Shaping a minibinder for bacterial DNA polymerase subunit beta

How does a small protein cover exposed hydrophobic side chains when charged ones lie all around them? That is the problem posed by this site on bacterial DNA polymerase subunit beta, where leucines, isoleucines and a tryptophan sit among lysines and arginines.

The target sequence is: MKSLISISKKIWEERKKYFENYLEHGEKIKRIARDLLSDDLKVLIFGSVVRGDWNANSDIDVLIVSEKFSSNWEENRWVRTHIKRSIGSLSPFQIHLASVEEYESWWKRFVEKNCVEV

Our starting binder, a helical protein of 94 residues, is: SKEEEEQMFDLLVKEIAYLIIAMKARGVDVDKDDASKLYSKVYKAFKEEGIEDESFETKGKELLKELEDDEELKELADDDEFKEKAEELAELID

The predicted pose of the binder on its target:
Amino acid sequence: MKSLISISKKIWEERKKYFENYLEHGEKIKRIARDLLSDDLKVLIFGSVVRGDWNANSDIDVLIVSEKFSSNWEENRWVRTHIKRSIGSLSPFQIHLASVEEYESWWKRFVEKNCVEV
Amino acid sequence: SKEEEEQMFDLLVKEIAYLIIAMKARGVDVDKDDASKLYSKVYKAFKEEGIEDESFETKGKELLKELEDDEELKELADDDEFKEKAEELAELID
Repeated sequence: MKSLISISKKIWEERKKYFENYLEHGEKIKRIARDLLSDDLKVLIFGSVVRGDWNANSDIDVLIVSEKFSSNWEENRWVRTHIKRSIGSLSPFQIHLASVEEYESWWKRFVEKNCVEV
Repeated sequence: SKEEEEQMFDLLVKEIAYLIIAMKARGVDVDKDDASKLYSKVYKAFKEEGIEDESFETKGKELLKELEDDEELKELADDDEFKEKAEELAELID
């Protein structure tokens, strides 16, 4: 009984550390993505973590922009799951992938006021 | 605080759903009754500590339904870290 509550609090506190150290994790994501794609890509963190109004249930949204991303969703899914495993499969990071065209046509305006480029 | 308790509850609903998905990915046959029993057991433990959220079980069922076809999550379920967290939660629910 008491140990279930204390484990739940520990999980909650550990999750909060991802938000408190999000830039450090963002830099790790960028390194992993560069190694995986062999590309000079763009990584942006956006949303509540950047605004400062996050809580432990929030997502940490990360946008990765590369010429190599395509409509071939199996390759894109592999990239997302590989990165997610490397930073923590249960972490709050939500990985979004965009081609340069998708970034310029949609994502850029969506994120530009509330993002940090890594 | 009450707000922090709600955040903890919502996170726990998600973690239990991931546990169930991890069990299914490893070939364990977890049906709706098994899942409901797990959410009820966890809720009972928190309720005995005076922490209540009547929507806990309903949130759990709805989340499992949303996640049951999530292929990315199924791929993550084989990860050692995911497995470790799932096992940690399972041991506590004993």

All structures and outcomes here are computed, and none has been tested by experiment. Each variant is built from, and compared with, the best design so far, which we call the reference. Swaps always name binder residues.

We begin in helix 2 with F46L, where phenylalanine rests against target L4 and I5. Computed binding goes up, making this the reference. Leucine keeps the L4 contact, and binder E49 gains a hydrogen bond to that residue's backbone. The smaller side chain may let the helix settle closer.

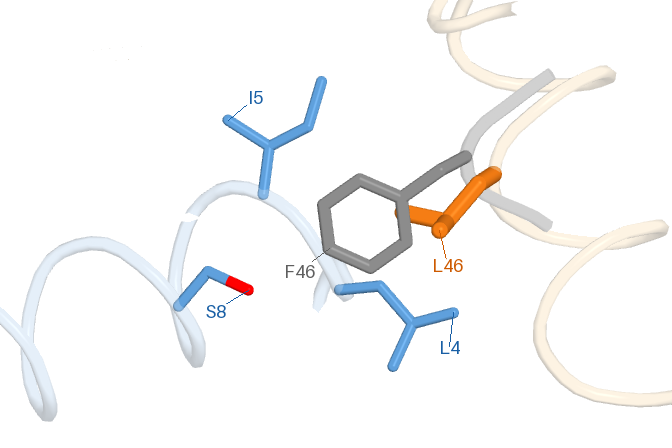
F46L beside target L4, I5 and S8, with the old side chain gray, the new one orange and target residues blue. The close-ups each come from a single predicted structure, whose polar contacts are dashed; only those that persist from model to model count as bonds in the text.

In helix 1, E15Q replaces a glutamate lying against target I11. The variant ranks higher, and we keep it. Glutamine touches the same isoleucine, so the benefit probably comes from removing a charge beside a hydrophobic group.

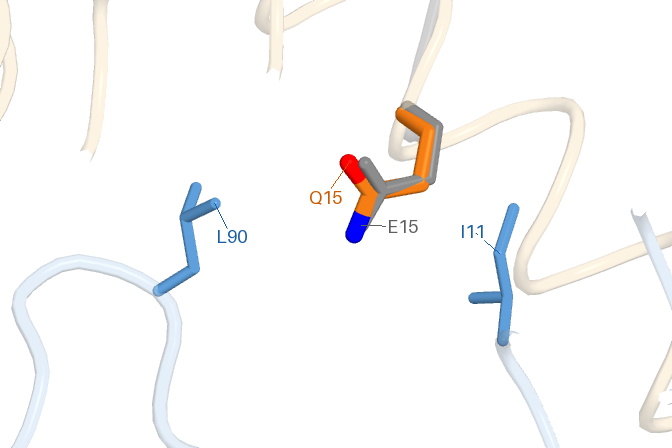
E15Q with target I11 and L90.

A45L/L46M changes two helix 2 neighbors that both contact target L4. By the model, it is less likely to bind. Methionine holds its contact but the new leucine only grazes L4, suggesting that extra bulk fits poorly here.

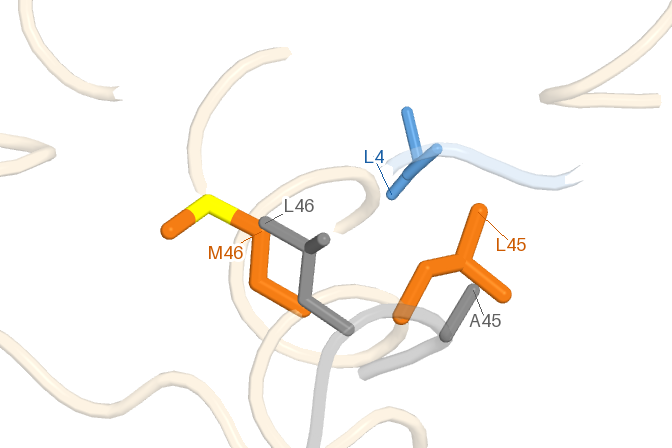
L46M and A45L around target L4.

Now consider L11Y, at a helix 1 leucine nestled among target W12, R15, A56 and N57. Computed binding goes down sharply. Tyrosine hydrogen-bonds to R15 but leaves A56 and N57, and binder Q7 loses two hydrogen bonds. The ring seems too large for this corner.

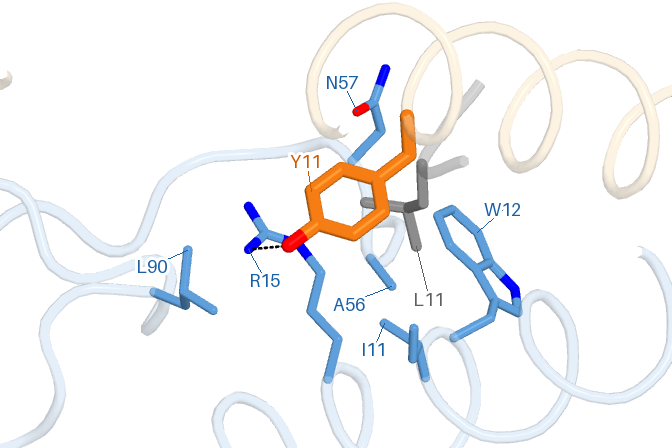
L11Y among target I11, W12, R15, A56, N57 and L90.

In helix 5, F82I/L92A trims one residue touching target S89 and L90 and another touching target K2 and I7. The pair is predicted to be tolerated, without gain, so the reference stays. Isoleucine retains L90 and alanine meets target L4, perhaps offsetting the lost contacts.

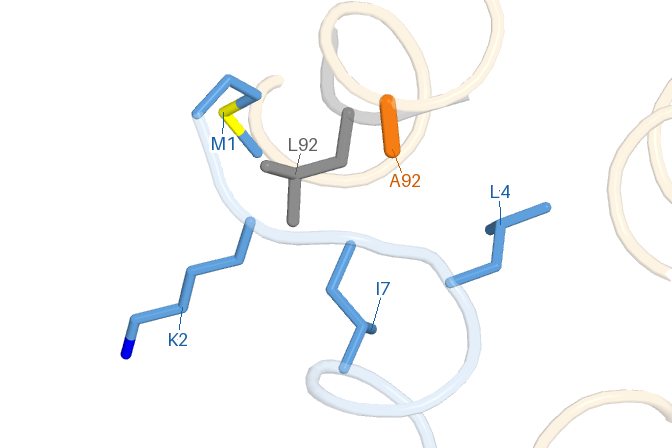
L92A near target M1, K2, L4 and I7.

Back in helix 1, F9E/L12A replaces a phenylalanine on target S8 and a leucine brushing target S8 and I11. This ranks far lower. Neither new residue keeps a stable target contact, and binder Q7's hydrogen bonds rearrange. The original hydrophobic pair may help position the helix.

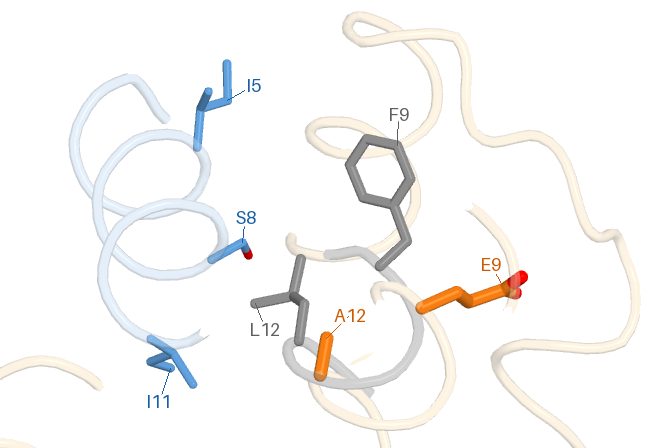
F9E and L12A with target I5, S8 and I11.

Q7R/V42M/E49V/L92D spans three helices. Binder Q7 hydrogen-bonds to target W12 and the A56 backbone, while the other three gather around the target's N-terminal end, where binder E49 bonds to the backbone. The variant is far less likely to bind, by the model. No reliable pose emerges, so contacts cannot tell us why.

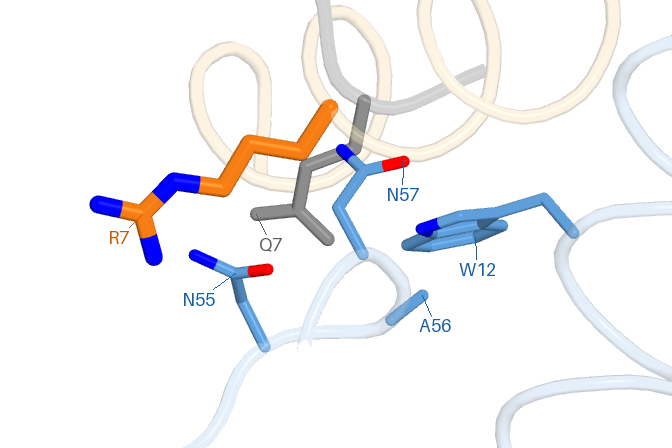
Q7R laid onto the reference pose, with target W12, N55, A56 and N57.

Q7F/M8T/A45D/K85L changes that same glutamine, a methionine on target S8, K9 and W12, an alanine on target L4 and a lysine on target L90. The set is predicted to be severely damaging. The binder shifts, with phenylalanine against target I11, W12, R15 and N57, and threonine making only glancing contact. Lost hydrogen bonding and packing may both contribute.

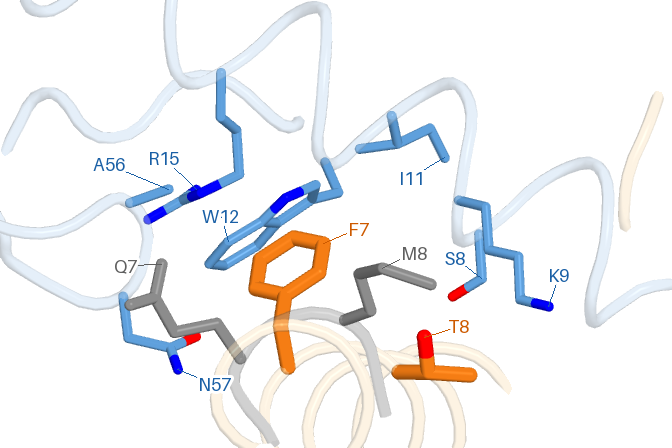
Q7F and M8T with target S8, K9, I11, W12, R15, A56 and N57.

A45V/E72R alters the alanine on target L4 and a helix 4 glutamate salt-bridged to target R80. Computed binding falls steeply. Valine still touches L4, and arginine hydrogen-bonds to target Q94 but lies against R80. Repulsion is a plausible cause, though neither swap is tested alone.

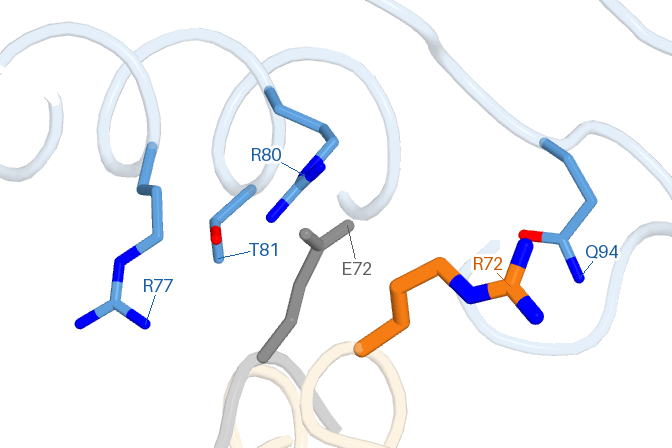
E72R with target R77, R80, T81 and Q94.

Q7E/K85R revisits the glutamine bonded to target W12 and A56, and the helix 5 lysine on target L90. The pair is predicted to be advantageous and enters the reference. Glutamate keeps both hydrogen bonds, and its backbone adds one to target N57. Arginine reaches target I11 and forms a salt bridge with target E14. Either gain could explain the result.

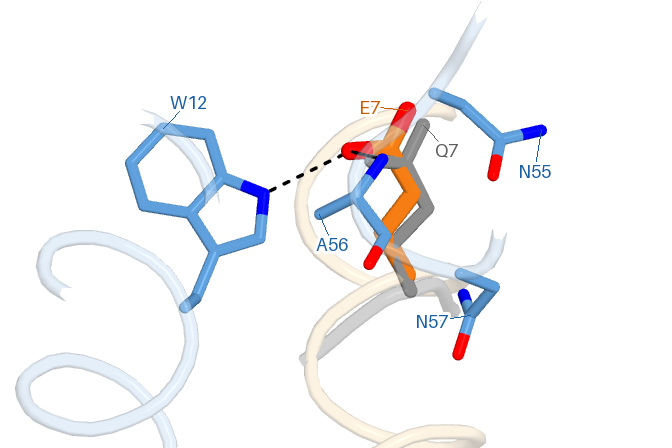
Q7E with target W12, N55, A56 and N57.

L76V shortens a helix 4 leucine touching target T81 and K84. The ranking hardly moves, and the reference stands. Valine adds target S89 while binder E72 loses its salt bridge, so gains and losses may cancel.

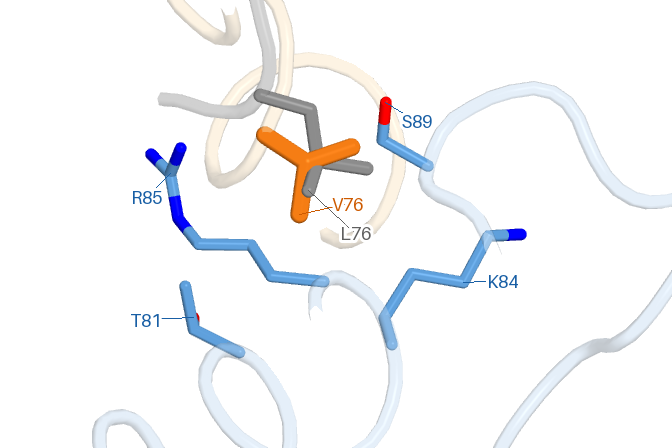
L76V beside target T81, K84, R85 and S89.

In helix 5, E81H/R85Y replaces a glutamate bonded to the target S89 backbone and the arginine paired with target E14. It ranks far lower. Histidine makes only faint contact and tyrosine rests on target I11. Both polar links are gone, which likely explains the drop.

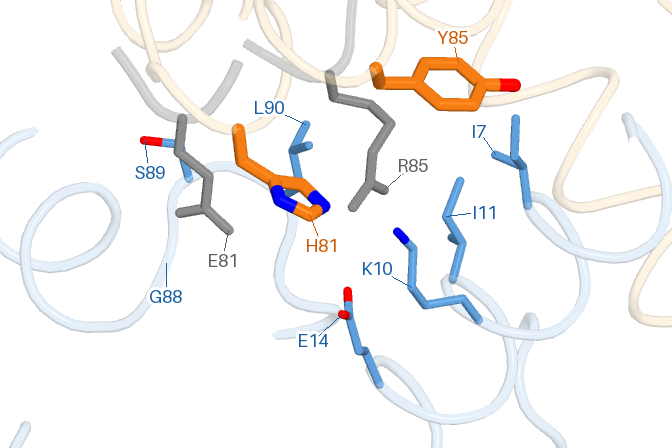
R85Y and E81H with target I7, K10, I11, E14, G88, S89 and L90.

L11D puts a charge where leucine touches target I11, W12, R15 and N57. The swap is predicted to be highly damaging. Aspartate forms a salt bridge with R15, but that apparently cannot repay the cost of placing a carboxylate in partly hydrophobic surroundings.

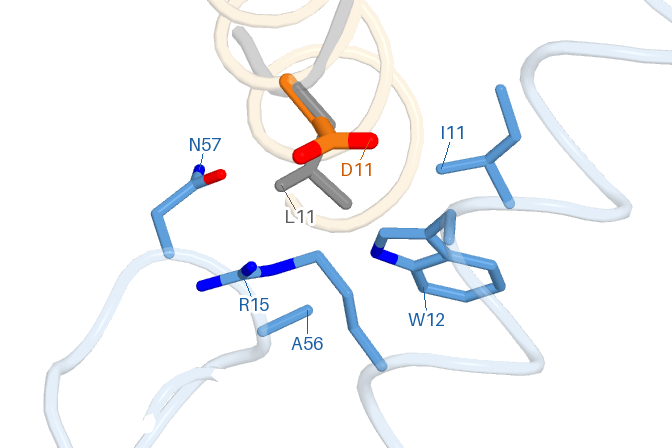
L11D among target I11, W12, R15, A56 and N57.

E7T/E72W/E75W/L92V replaces the glutamate bonded to target W12, two glutamates paired with target R80 and R77, and a leucine at the target's N-terminal end. Computed binding goes down. Binder W75 lies across target T81, K84, R85 and S89, but binder W72 scarcely engages. The new packing seems not to replace the lost salt bridges and hydrogen bonds.

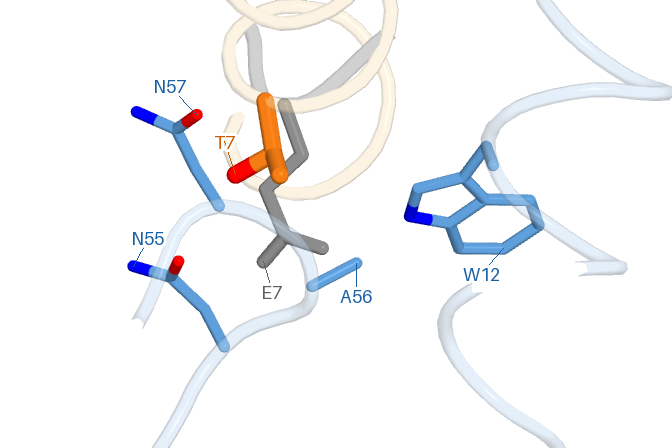
E7T with target W12, N55, A56 and N57.

D10P/R85E changes a helix 1 aspartate just reaching target N57 and the arginine paired with target E14. By the model, binding becomes much less likely. Proline contacts N57 but may distort its helix, while glutamate loses the salt bridge and could repel E14.

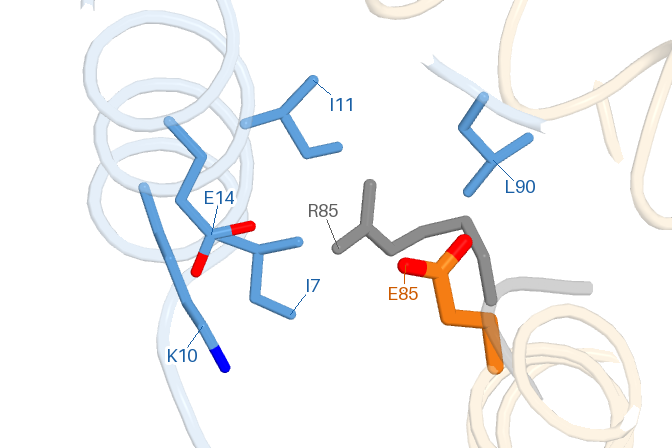
R85E with target I7, K10, I11, E14 and L90.

L11A/E72Q/L76V/L89I changes the leucine by target W12, the glutamate paired with target R80, the leucine on target T81 and K84, and a helix 5 leucine on target I7. It ranks higher and becomes the reference. Alanine keeps W12, and its backbone bonds to target N57. Glutamine hydrogen-bonds to the target I95 backbone, valine meets target K84, R85 and S89, and isoleucine skims I7. The backbone bonds may help, but only L76V has been tried alone, with little effect.

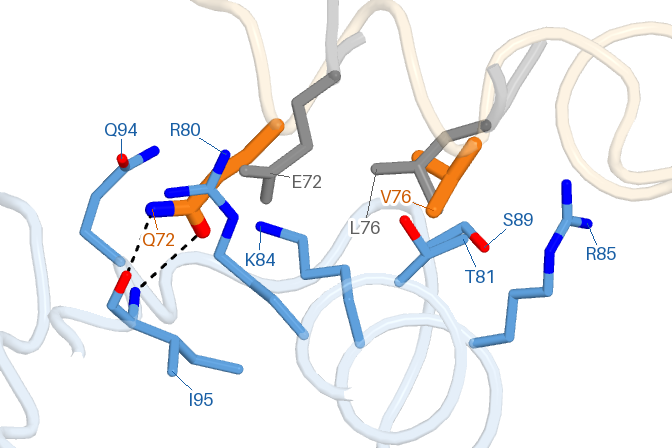
E72Q and L76V with target R80, T81, K84, R85, S89, Q94 and I95.

I51V/L92E alters a loop isoleucine on target I5 and the leucine against target K2, S3, L4 and I7. Computed binding is essentially unchanged, so neither swap is kept. Both new residues retain these contacts, suggesting some latitude at this edge.

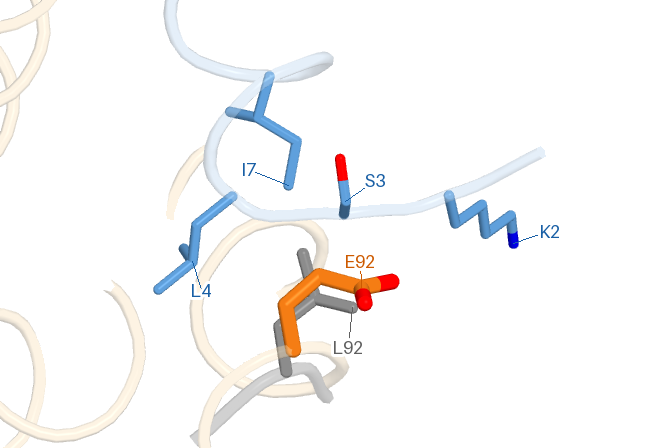
L92E near target K2, S3, L4 and I7.

The best design therefore carries Q7E/L11A/E15Q/F46L/E72Q/L76V/K85R/L89I. It ranks far above the start, and its interface is predicted with confidence.

Its sequence is: SKEEEEEMFDALVKQIAYLIIAMKARGVDVDKDDASKLYSKVYKALKEEGIEDESFETKGKELLKELEDDEQLKEVADDDEFKERAEEIAELID

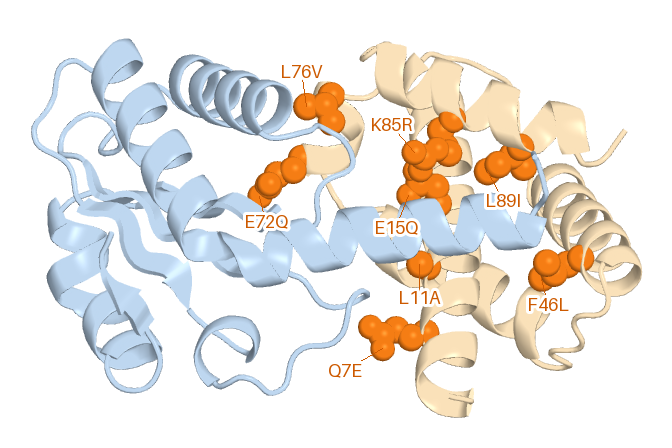
The final complex, with the target pale blue, the binder pale orange and side chains that differ from the start as orange spheres.

So what does this target want? Around target I11, W12 and the N55 to N57 loop, the predictions favor a hydrogen-bond acceptor such as glutamate at binder position 7, alanine or leucine at 11, and neutral glutamine at 15, with binder M8 retained for packing. At target L4 they favor leucine at binder position 46, beside a glutamate at 49 that bonds to the target backbone.

Along the target's arginine-rich helix, the favored binder has glutamine or glutamate at 72, valine or leucine at 76, and acids at 75, 78 and 79. In helix 5 it keeps glutamate at 81 for the target S89 backbone and places arginine at 85 opposite target E14.

The clearest things to avoid, by the model, are a bulky ring or a negative charge at binder position 11. Combined swaps also argue, less directly, against stripping the hydrophobic pair at 9 and 12, enlarging 45, placing arginine at 72 or giving up the positive charge at 85.